Designing a minibinder against a Micrococcaceae protein-tyrosine-phosphatase

The site on this protein-tyrosine-phosphatase from Micrococcaceae posed a mixed chemical problem. Its loops presented tyrosine and tryptophan rings among acidic and small polar side chains, while nearby helices added arginines and glutamates. A binder had to cover aromatic surface while accommodating charges of both signs.

Target sequence: MYRVAAVCTGNICRSPIAEFMLAEAVEEAGLSDHVSVESFAVSAYEEGNPMDRRARSWLVDNEVGEREDIDAHISRPITAQALEGLSLALALDVEHLAELRALAEGFPDDPANNPTIRLIGSFNPELETASPEEQGIYDPWYGGPEDFDKVSEMIRACVPGVIEFIRHELAARAVLDVE

Starting binder sequence: SREERERRVREAYERVLRIVRRLGLEVESIERPPEIIFLVLARRGDEVIRVRGRIRVKDGEIQYGAALDDEGGRLVTPEELEEVLREAKRRIER

Co-folded model of the target and the binder:
């Protein structure tokens, strides 16, 4: 199983939106039997809380994900064990990226099994030459519905690149398994 | 600098603590540099109303955020933050 997770600060705004978009794209790509998608927080502050109502509204209004699954979402902080079990960890901004990389510093030198850790914005083709800060997805928590629209469109622009990366990774794993 | 931003946020949080203390409410905070995240509780028996708050420096300015109960977060001034806390108190008392 190729395990993907999106990670932001609280796991109630950005990373749940990314999770549901990616899960839908994985299904549309026919990859659901081989790829799982989840999300985590870098902080325990929101642990046990549901998705932010504005993130929920955006997903429902845009018909992304099933309502049952959206309403079942619970914020949970990422652990070293959870990160080590991922194939791909998608940081929503540079602060999340730095925290995930710090958490991974204790992992054994095992590149075939260690997660790939990248900014989700690095998969947006229009940001190919942009700085890591420009590739970040800003925190909409302080904003209104228009900020959730904007953040969600920024995430949507990354989704095809993530799916293509996953396809290449699955193909590479198939070659290694034969050998 | 990061250290200066953290000091400014901590100083802003002291203002919040004075308001919370004046209103007789409970507060818990978690520092998440470059911001502070905090939770204010209004209690009556088993009933609790929560205000989730945040403080950060953005573009050189102190910003406060607040979310009353299950409402979404929004930018607030310190005066608006006090109004949110007073509203939580009014709701729990009625």
């Amino acid at each position: 199983m190729y395990r993907v997770a999106a990670v932001c600060t609280g796991n109630i705004c950005r990373s749940p939106i990314a999770e549901f978009m990616l899960a839908e794209a994985v299904e549309e790509a026919g990859l659901s039997d081989h790829v799982s998608v989840e999300s985590f927080a870098v902080s325990a502050y929101e642990e046990g809380n549901p998705m932010d109502r504005r993130a929920r509204s955006w997903l429902v209004d845009n018909e992304v994900g099933e309502r049952e699954d959206i309403d079942a979402h619970i914020s949970r902080p990422i652990t070293a064990q959870a990160l080590e079990g991922l194939s791909l960890a998608l940081a929503l901004d540079v602060e999340h990226l730095a925290e995930l990389r710090a958490l991974a510093e204790g992992f054994p030198d095992d590149p075939a099994n260690n997660p790939t850790i990248r900014l989700i914005g690095s998969f947006n083709p229009e940001l190919e030459t942009a700085s890591p800060e420009e590739q970040g997805i800003y925190d909409p928590w302080y904003g209104g519905p228009e900020d959730f629209d904007k953040v969600s469109e920024m995430i949507r622009a990354c989704v095809p690149g993530v799916i293509e990366f996953i396809r290449h990774e699955l193909a590479a794993r198939a070659v290694l398994d034969v050998e | 600098s990061r250290e200066e931003r953290e000091r400014r946020v901590r100083e802003a949080y002291e203002r919040v603590l004075r308001i919370v203390r004046r209103l007789g409410l409970e507060v818990e905070s978690i520092e998440r540099p470059p911001e502070i995240i905090f939770l204010v509780l209004a209690r009556r028996g088993d009933e609790v109303i929560r205000v989730r708050g945040r403080i950060r420096v953005k573009d050189g300015e102190i910003q406060y955020g607040a979310a009353l109960d299950d409402e979404g977060g929004r930018l607030v001034t310190p005066e608006e933050l006090e109004e949110v806390l007073r509203e939580a108190k009014r709701r729990i008392e009625r």

The starting minibinder met the site with its strands and their connecting loops, lying against target Tyr45, Trp141 and Tyr142 and forming salt bridges around them. All structures and binding effects described here were computed, and confirming them would take experiments. Each design was made from, and compared with, the working design, meaning the best one up to that point.

1. F38W enlarged binder Phe38, a residue on the second strand with no stable target contact. Computed binding stayed about level, and the change was not kept. Trp38 found no lasting partner either. Elsewhere, binder Glu31 gained hydrogen bonds to target Ser43 and Tyr45, and binder Pro34 settled against target Glu95, while binder Ile30, Arg32 and Asp70 lost contacts.

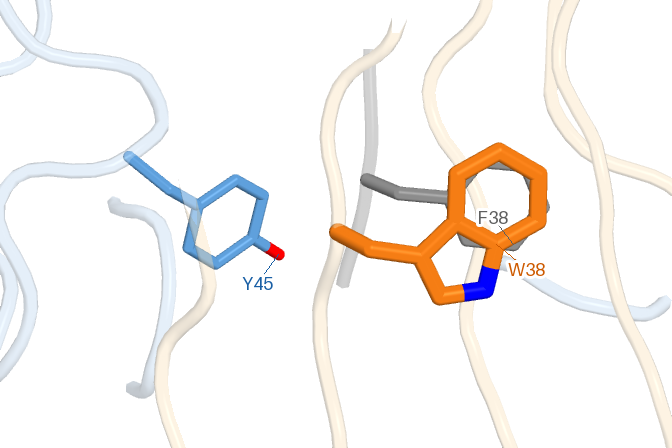
F38W is shown with target Tyr45, with the old side chain in gray, the new one in orange and the target in blue. In every panel, a dashed line is a polar contact in that particular model; the text follows the consensus of the predictions, so the two can differ.

2. G73Q+L75M changed two binder loop residues. The backbone of Gly73 had hydrogen-bonded to target Arg54, while Leu75 had rested against target Tyr142 and shared a backbone-to-backbone hydrogen bond with it. The design was predicted to bind far worse. No reliable complex emerged, so new contacts could not be read. Glycine may have allowed a loop shape that glutamine could not adopt, but neither change was tested alone.

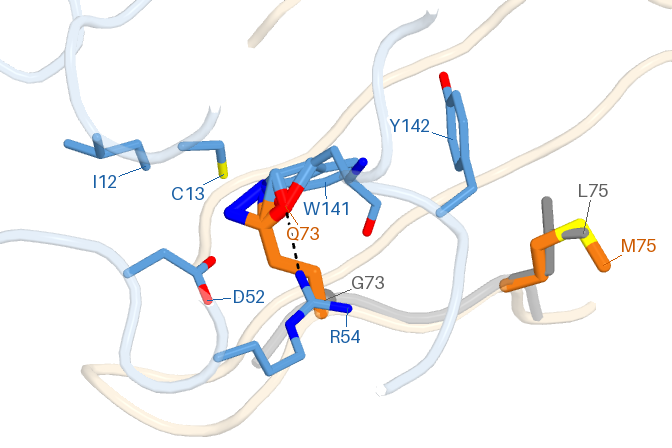
G73Q+L75M is shown with nearby target residues, including Asp52, Arg54, Trp141 and Tyr142.

3. R56W replaced binder Arg56, which had lain against target Tyr142 from the third strand. Computed binding went down sharply, and the binder could not be placed with confidence. A rigid indole may have been unable to fit where the flexible arginine chain had followed the tyrosine ring.

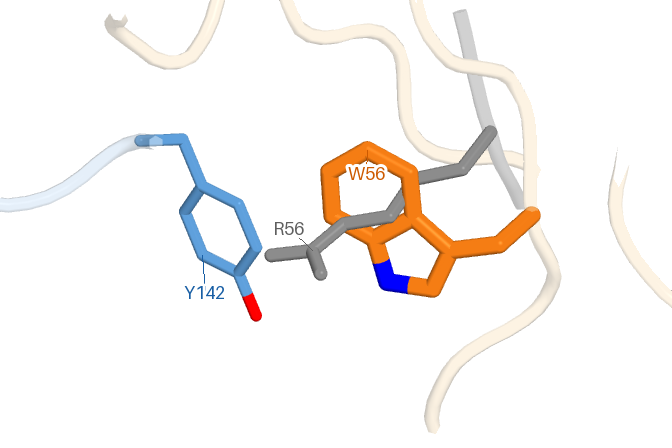
R56W is shown beside target Tyr142.

4. I55V+L75I altered binder Ile55, which had only grazed target Tyr142, and binder Leu75, which had both packed against it and bonded to its backbone. This was a poorer predicted binder. Val55 still grazed the tyrosine and Ile75 still packed there, but the backbone hydrogen bond was gone. Isoleucine branches close to the main chain and may have disturbed that bond, although a cost from Val55 could not be excluded.

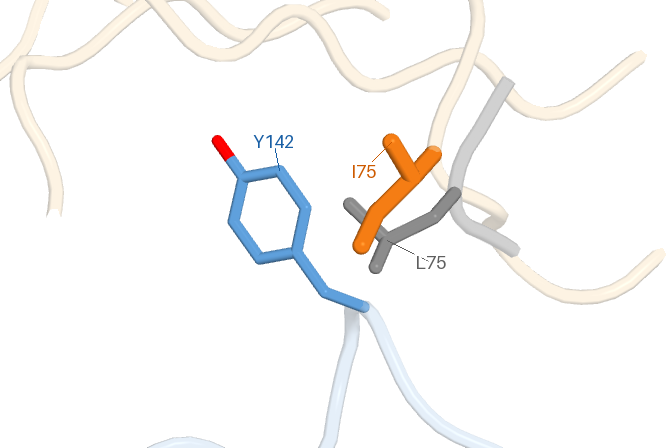
L75I is shown beside target Tyr142.

5. D70Y removed the charge of binder Asp70, a loop residue that had held target Arg53 through a salt bridge, packing and a backbone hydrogen bond. The change was predicted to be harmless but brought no gain, and it was not kept. Tyr70 made only glancing contact with the arginine, which suggested that the original pairing contributed little overall.

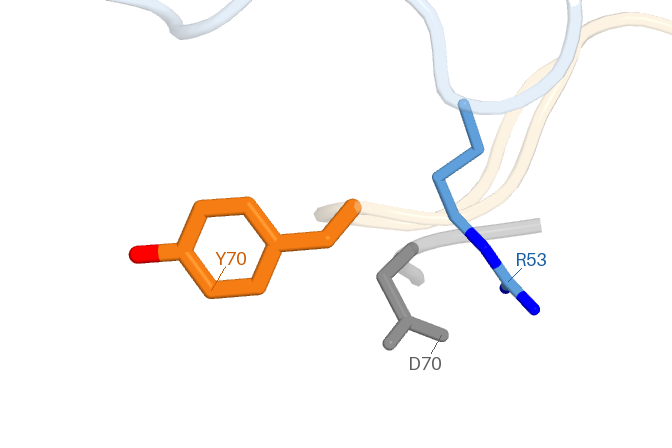
D70Y is shown with target Arg53.

6. E35Q neutralized binder Glu35, a loop residue hydrogen-bonded to target Tyr142. The design was predicted to bind about as well as before, and Glu35 was retained. Gln35 merely brushed the tyrosine, so the hydrogen bond appeared dispensable, perhaps because water could satisfy the same groups.

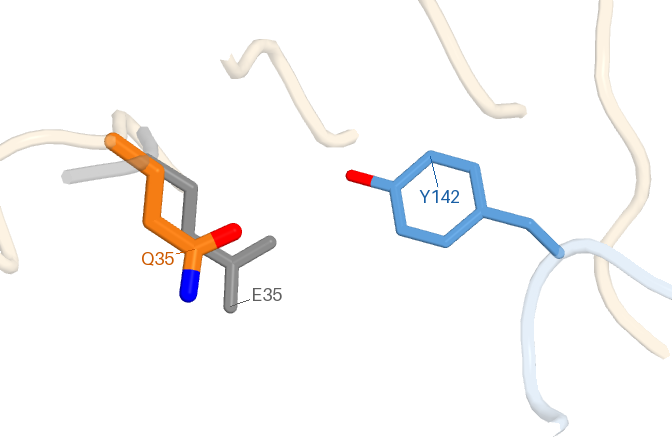
E35Q is shown with target Tyr142.

7. A67R put a long, charged side chain in place of binder Ala67, which had sat against target Trp141 from the fourth strand. Computed binding went down. Arg67 kept the tryptophan contact and added a salt bridge to target Glu46. Binder Arg52 also gained packing against target Tyr45, while binder Asp70 lost its packing against target Arg53. The added contacts did not explain the decline, but crowding beside the tryptophan was a possible cause.

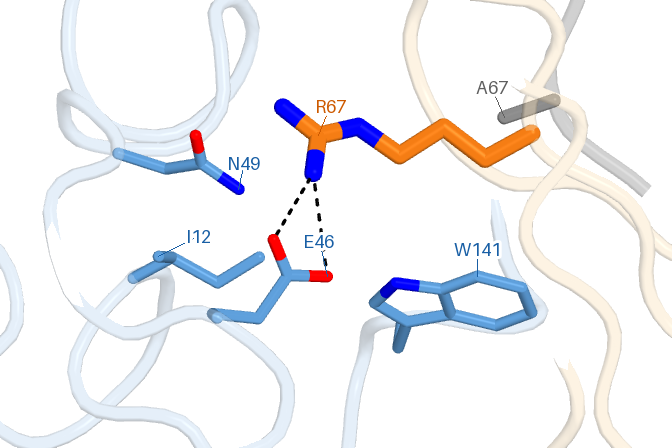
A67R is shown among target Ile12, Glu46, Asn49 and Trp141.

8. G65P changed binder Gly65, which had lightly touched target Trp141 and Tyr142 from the fourth strand. It was predicted to be very harmful, and no trustworthy binding arrangement was found. Proline lacks a backbone amide hydrogen and restricts the main chain, so it probably distorted the strand facing those rings.

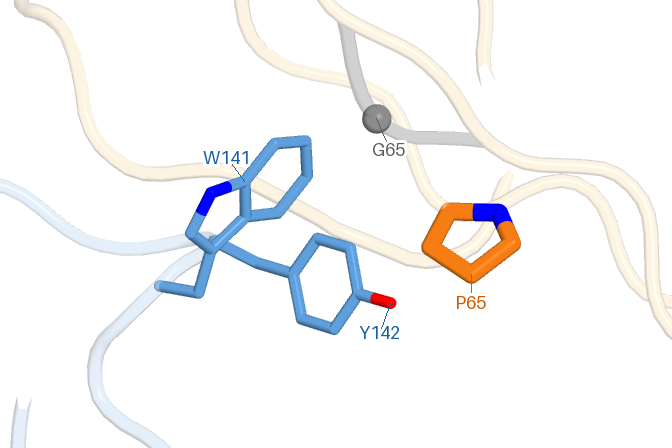
G65P is shown with target Trp141 and Tyr142.

9. P33R replaced binder Pro33, a loop residue without a persistent target contact. The design was predicted to bind better and became the working design. Arg33 lay against target Val42 and formed a salt bridge with target Glu99, taking over that partner from binder Arg32. Binder Glu31 and Pro34 gained contacts with target Ser43 and Glu95, respectively, while binder Ile30 and Asp70 lost packing. Similar shifts in the neighbours had brought no benefit in design 1, so the arginine's own contacts were the likelier source of the gain.

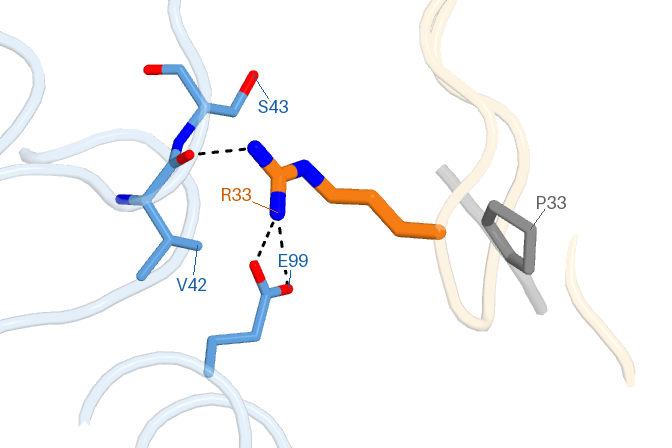
P33R is shown with target Val42, Ser43 and Glu99.

10. I37L moved the side-chain branch of binder Ile37, which had packed against target Tyr45 from the second strand. Computed binding went up, and the change was carried forward. Leu37 covered the same tyrosine. The backbone of binder Gly53 gained a hydrogen bond to that tyrosine while binder Leu39 lost its packing there, and binder Arg54 gained a salt bridge to target Glu46. Leucine's shape probably let the ring sit more comfortably against the sheet.

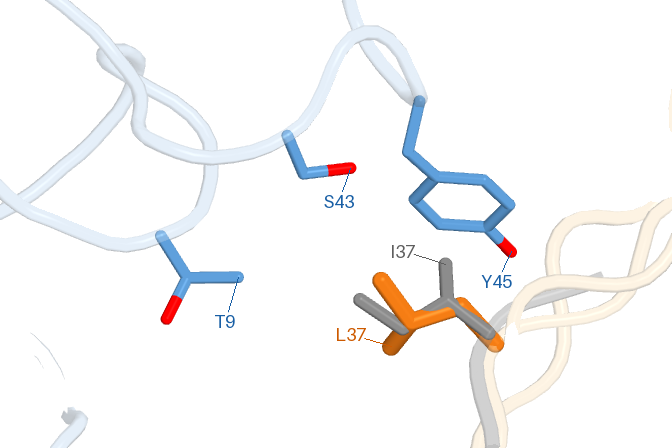
I37L is shown with target Thr9, Ser43 and Tyr45.

11. L37E placed a carboxylate where binder Leu37 had rested on target Tyr45. The result was a far poorer predicted binder. Glu37 still lay against the ring and added a hydrogen bond to target Ser43. That bond probably could not repay the cost of stripping water from a charge and giving up leucine's nonpolar surface.

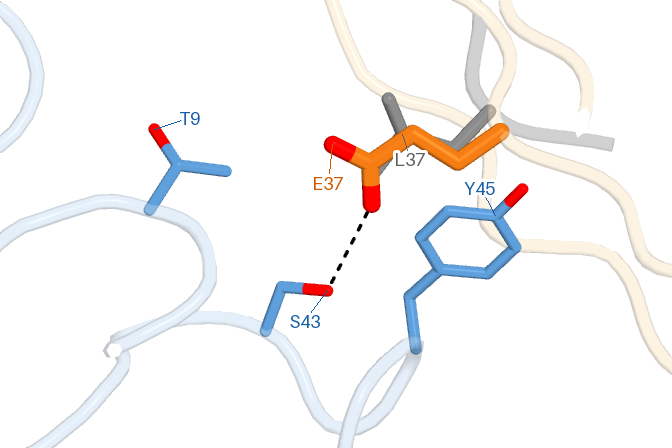
L37E is shown with target Thr9, Ser43 and Tyr45.

12. G72P+L75A changed binder Gly72, which had skimmed target Asp52 and Arg54, and binder Leu75, with its packing and backbone bond to target Tyr142. The pair was predicted to be helpful, and both changes entered the working design. Pro72 packed against target Arg54, while Ala75 gave up its packing but kept the backbone bond. Binder Gln63 now met target Tyr142, and binder Arg33 hydrogen-bonded to the backbone of target Val42. Proline may have steadied the loop and alanine may have made room near the tyrosine, but their contributions could not be separated.

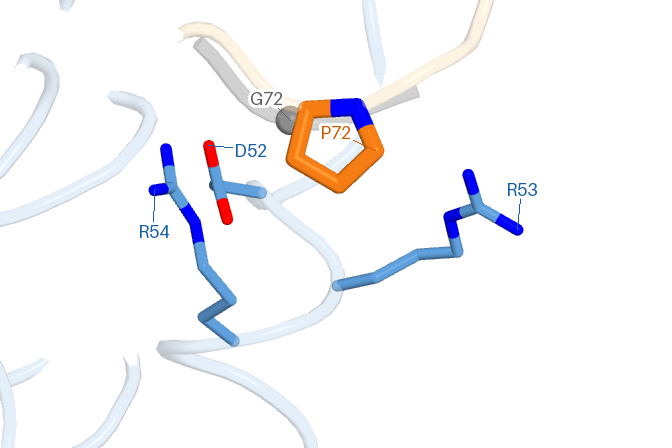
G72P is shown with target Asp52, Arg53 and Arg54.

13. P34L+A67L introduced leucines at binder Pro34, which had leaned on target Glu95, and binder Ala67, which had touched target Trp141. Computed binding went down steeply. Leu34 scarcely reached the glutamate, while Leu67 stayed against the tryptophan. Binder Arg33 lost its hold on target Val42 and Ser43, although binder Ala75 gained packing against target Tyr142. Removing the proline may have displaced the neighbouring arginine, and bulk at position 67 may have been costly, as design 7 had suggested. Either or both could have been responsible.

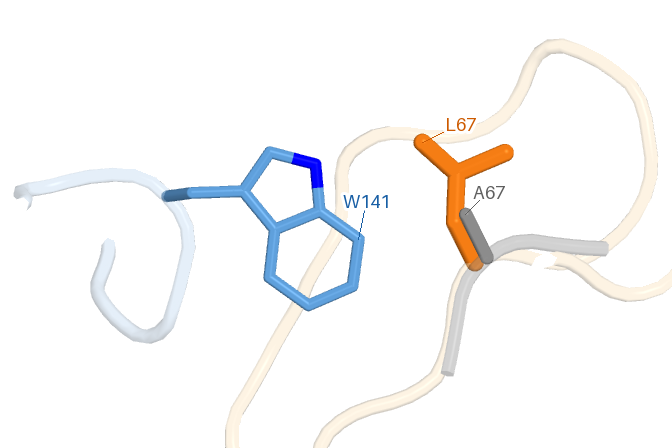
A67L is shown beside target Trp141.

14. L37I restored the original residue where binder Leu37 had packed against target Tyr45. The design was predicted to bind worse, so leucine stayed. Ile37 also contacted the ring, and binder Glu31 gained packing against target Ser43. These contacts did not account for the loss, but the result agreed with design 10 in pointing to a preference for leucine's shape.

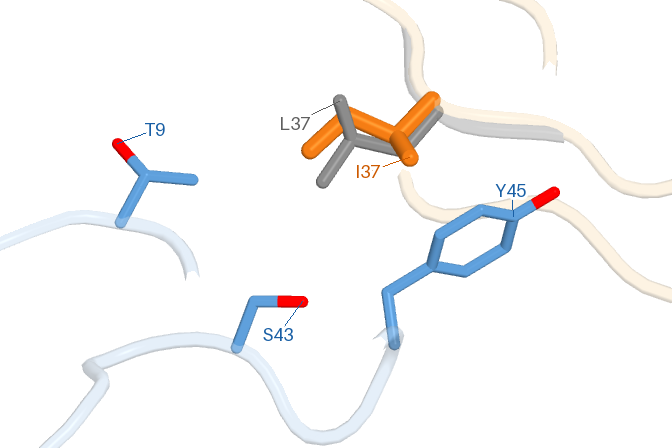
L37I is shown with target Thr9, Ser43 and Tyr45.

15. I19V shortened binder Ile19, a residue in the first helix with no stable target contact. The change was predicted to be harmless, without an advantage, and was set aside. Val19 also stayed clear of the target, and the fold apparently tolerated the smaller side chain.

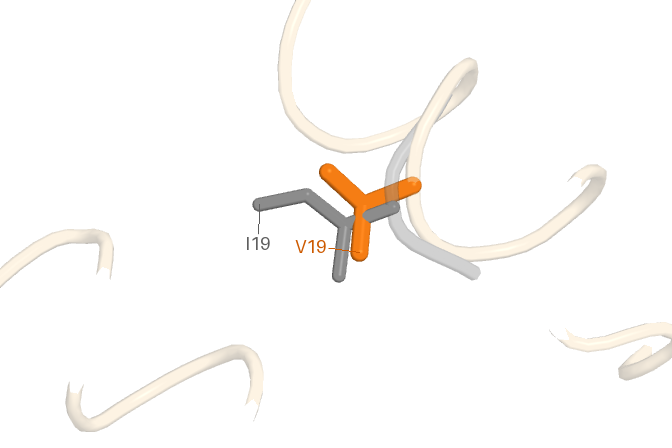
I19V is shown with no target residue close enough to be drawn.

16. R18E reversed the charge of binder Arg18, another residue in the first helix without a regular target partner. Computed binding was essentially unchanged, and the working design kept its arginine. Glu18 made no lasting contact and was probably too distant for its charge to matter.

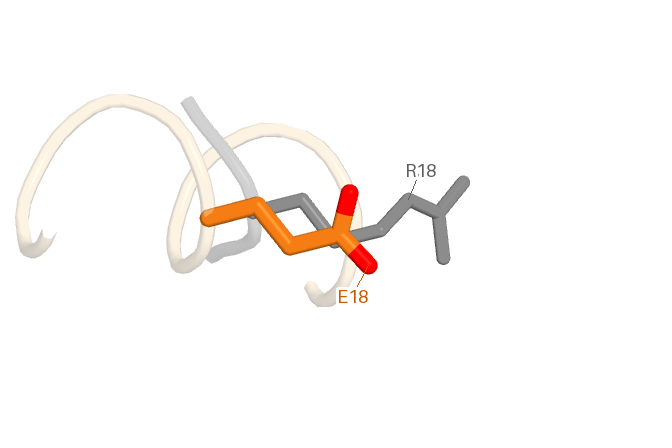
R18E is shown with no target residue within drawing range.

17. R32E+P34R changed binder Arg32, which by then had no stable target contact, and binder Pro34, which had packed against target Glu95. The design was predicted to bind about equally well and was not adopted. Glu32 found no partner, and Arg34 only brushed target Val94 and Glu95 without forming a salt bridge. Proline therefore seemed replaceable at position 34, at least in this pairing, although the two changes could have offset each other.

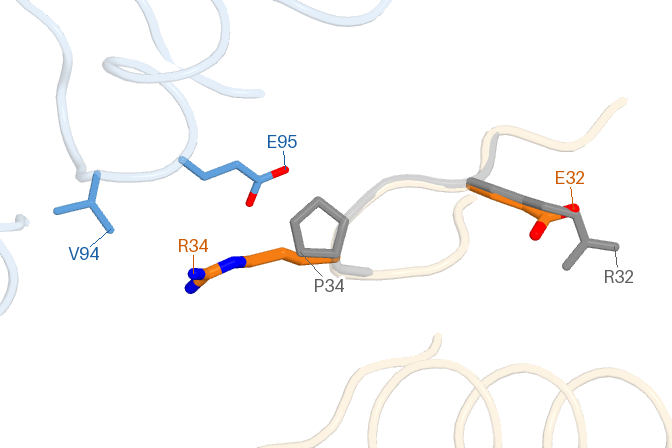
R32E+P34R is shown with target Val94 and Glu95.

The best design overall was design 12, which carried P33R+I37L+G72P+L75A. It was predicted to bind far better than the starting binder, and its interface was modelled with confidence.

Final binder sequence: SREERERRVREAYERVLRIVRRLGLEVESIERRPEILFLVLARRGDEVIRVRGRIRVKDGEIQYGAALDDEPGRAVTPEELEEVLREAKRRIER

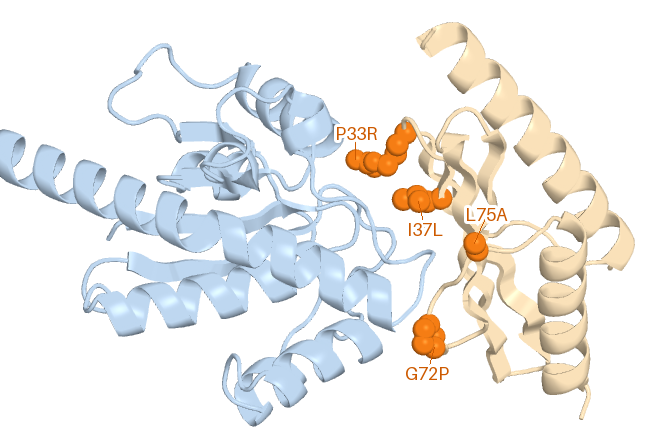
The whole final complex is shown with the target in pale blue, the binder in pale orange and the side chains that differ from the start as orange spheres.

Taken together, the predictions favored a close fit around the target's aromatic rings, supported by arginines that paired with nearby acids. At target Tyr45, binder position 37 did best with leucine, less well with isoleucine and poorly with glutamate. Binder Arg52 and Arg54 also lay against that ring and paired with target Glu46, and the latter arginine reached target Asp139, Trp141 and Tyr142 as well. Neither was varied, so their importance was inferred from contacts alone. Arginine was favored at binder position 33, where it met target Val42, Ser43 and Glu99.

Around target Trp141 and Tyr142, the predictions favored keeping binder Gly65, the small Ala67 and the flexible Arg56. The adjoining binder loop did best with Pro72 and Gly73 against target Arg54, together with an Ala75 that preserved the backbone bond to target Tyr142. Binder positions 18, 19, 35, 38 and 70 tolerated the changes tried without benefiting from them. The predictions argued against a negative charge at position 37, tryptophan at 56, proline at 65 and arginine at 67. With less certainty, because the changes came in pairs, they also argued against leucine at 67 and against replacements that could disturb the loop's backbone hydrogen bonds at 73 and 75.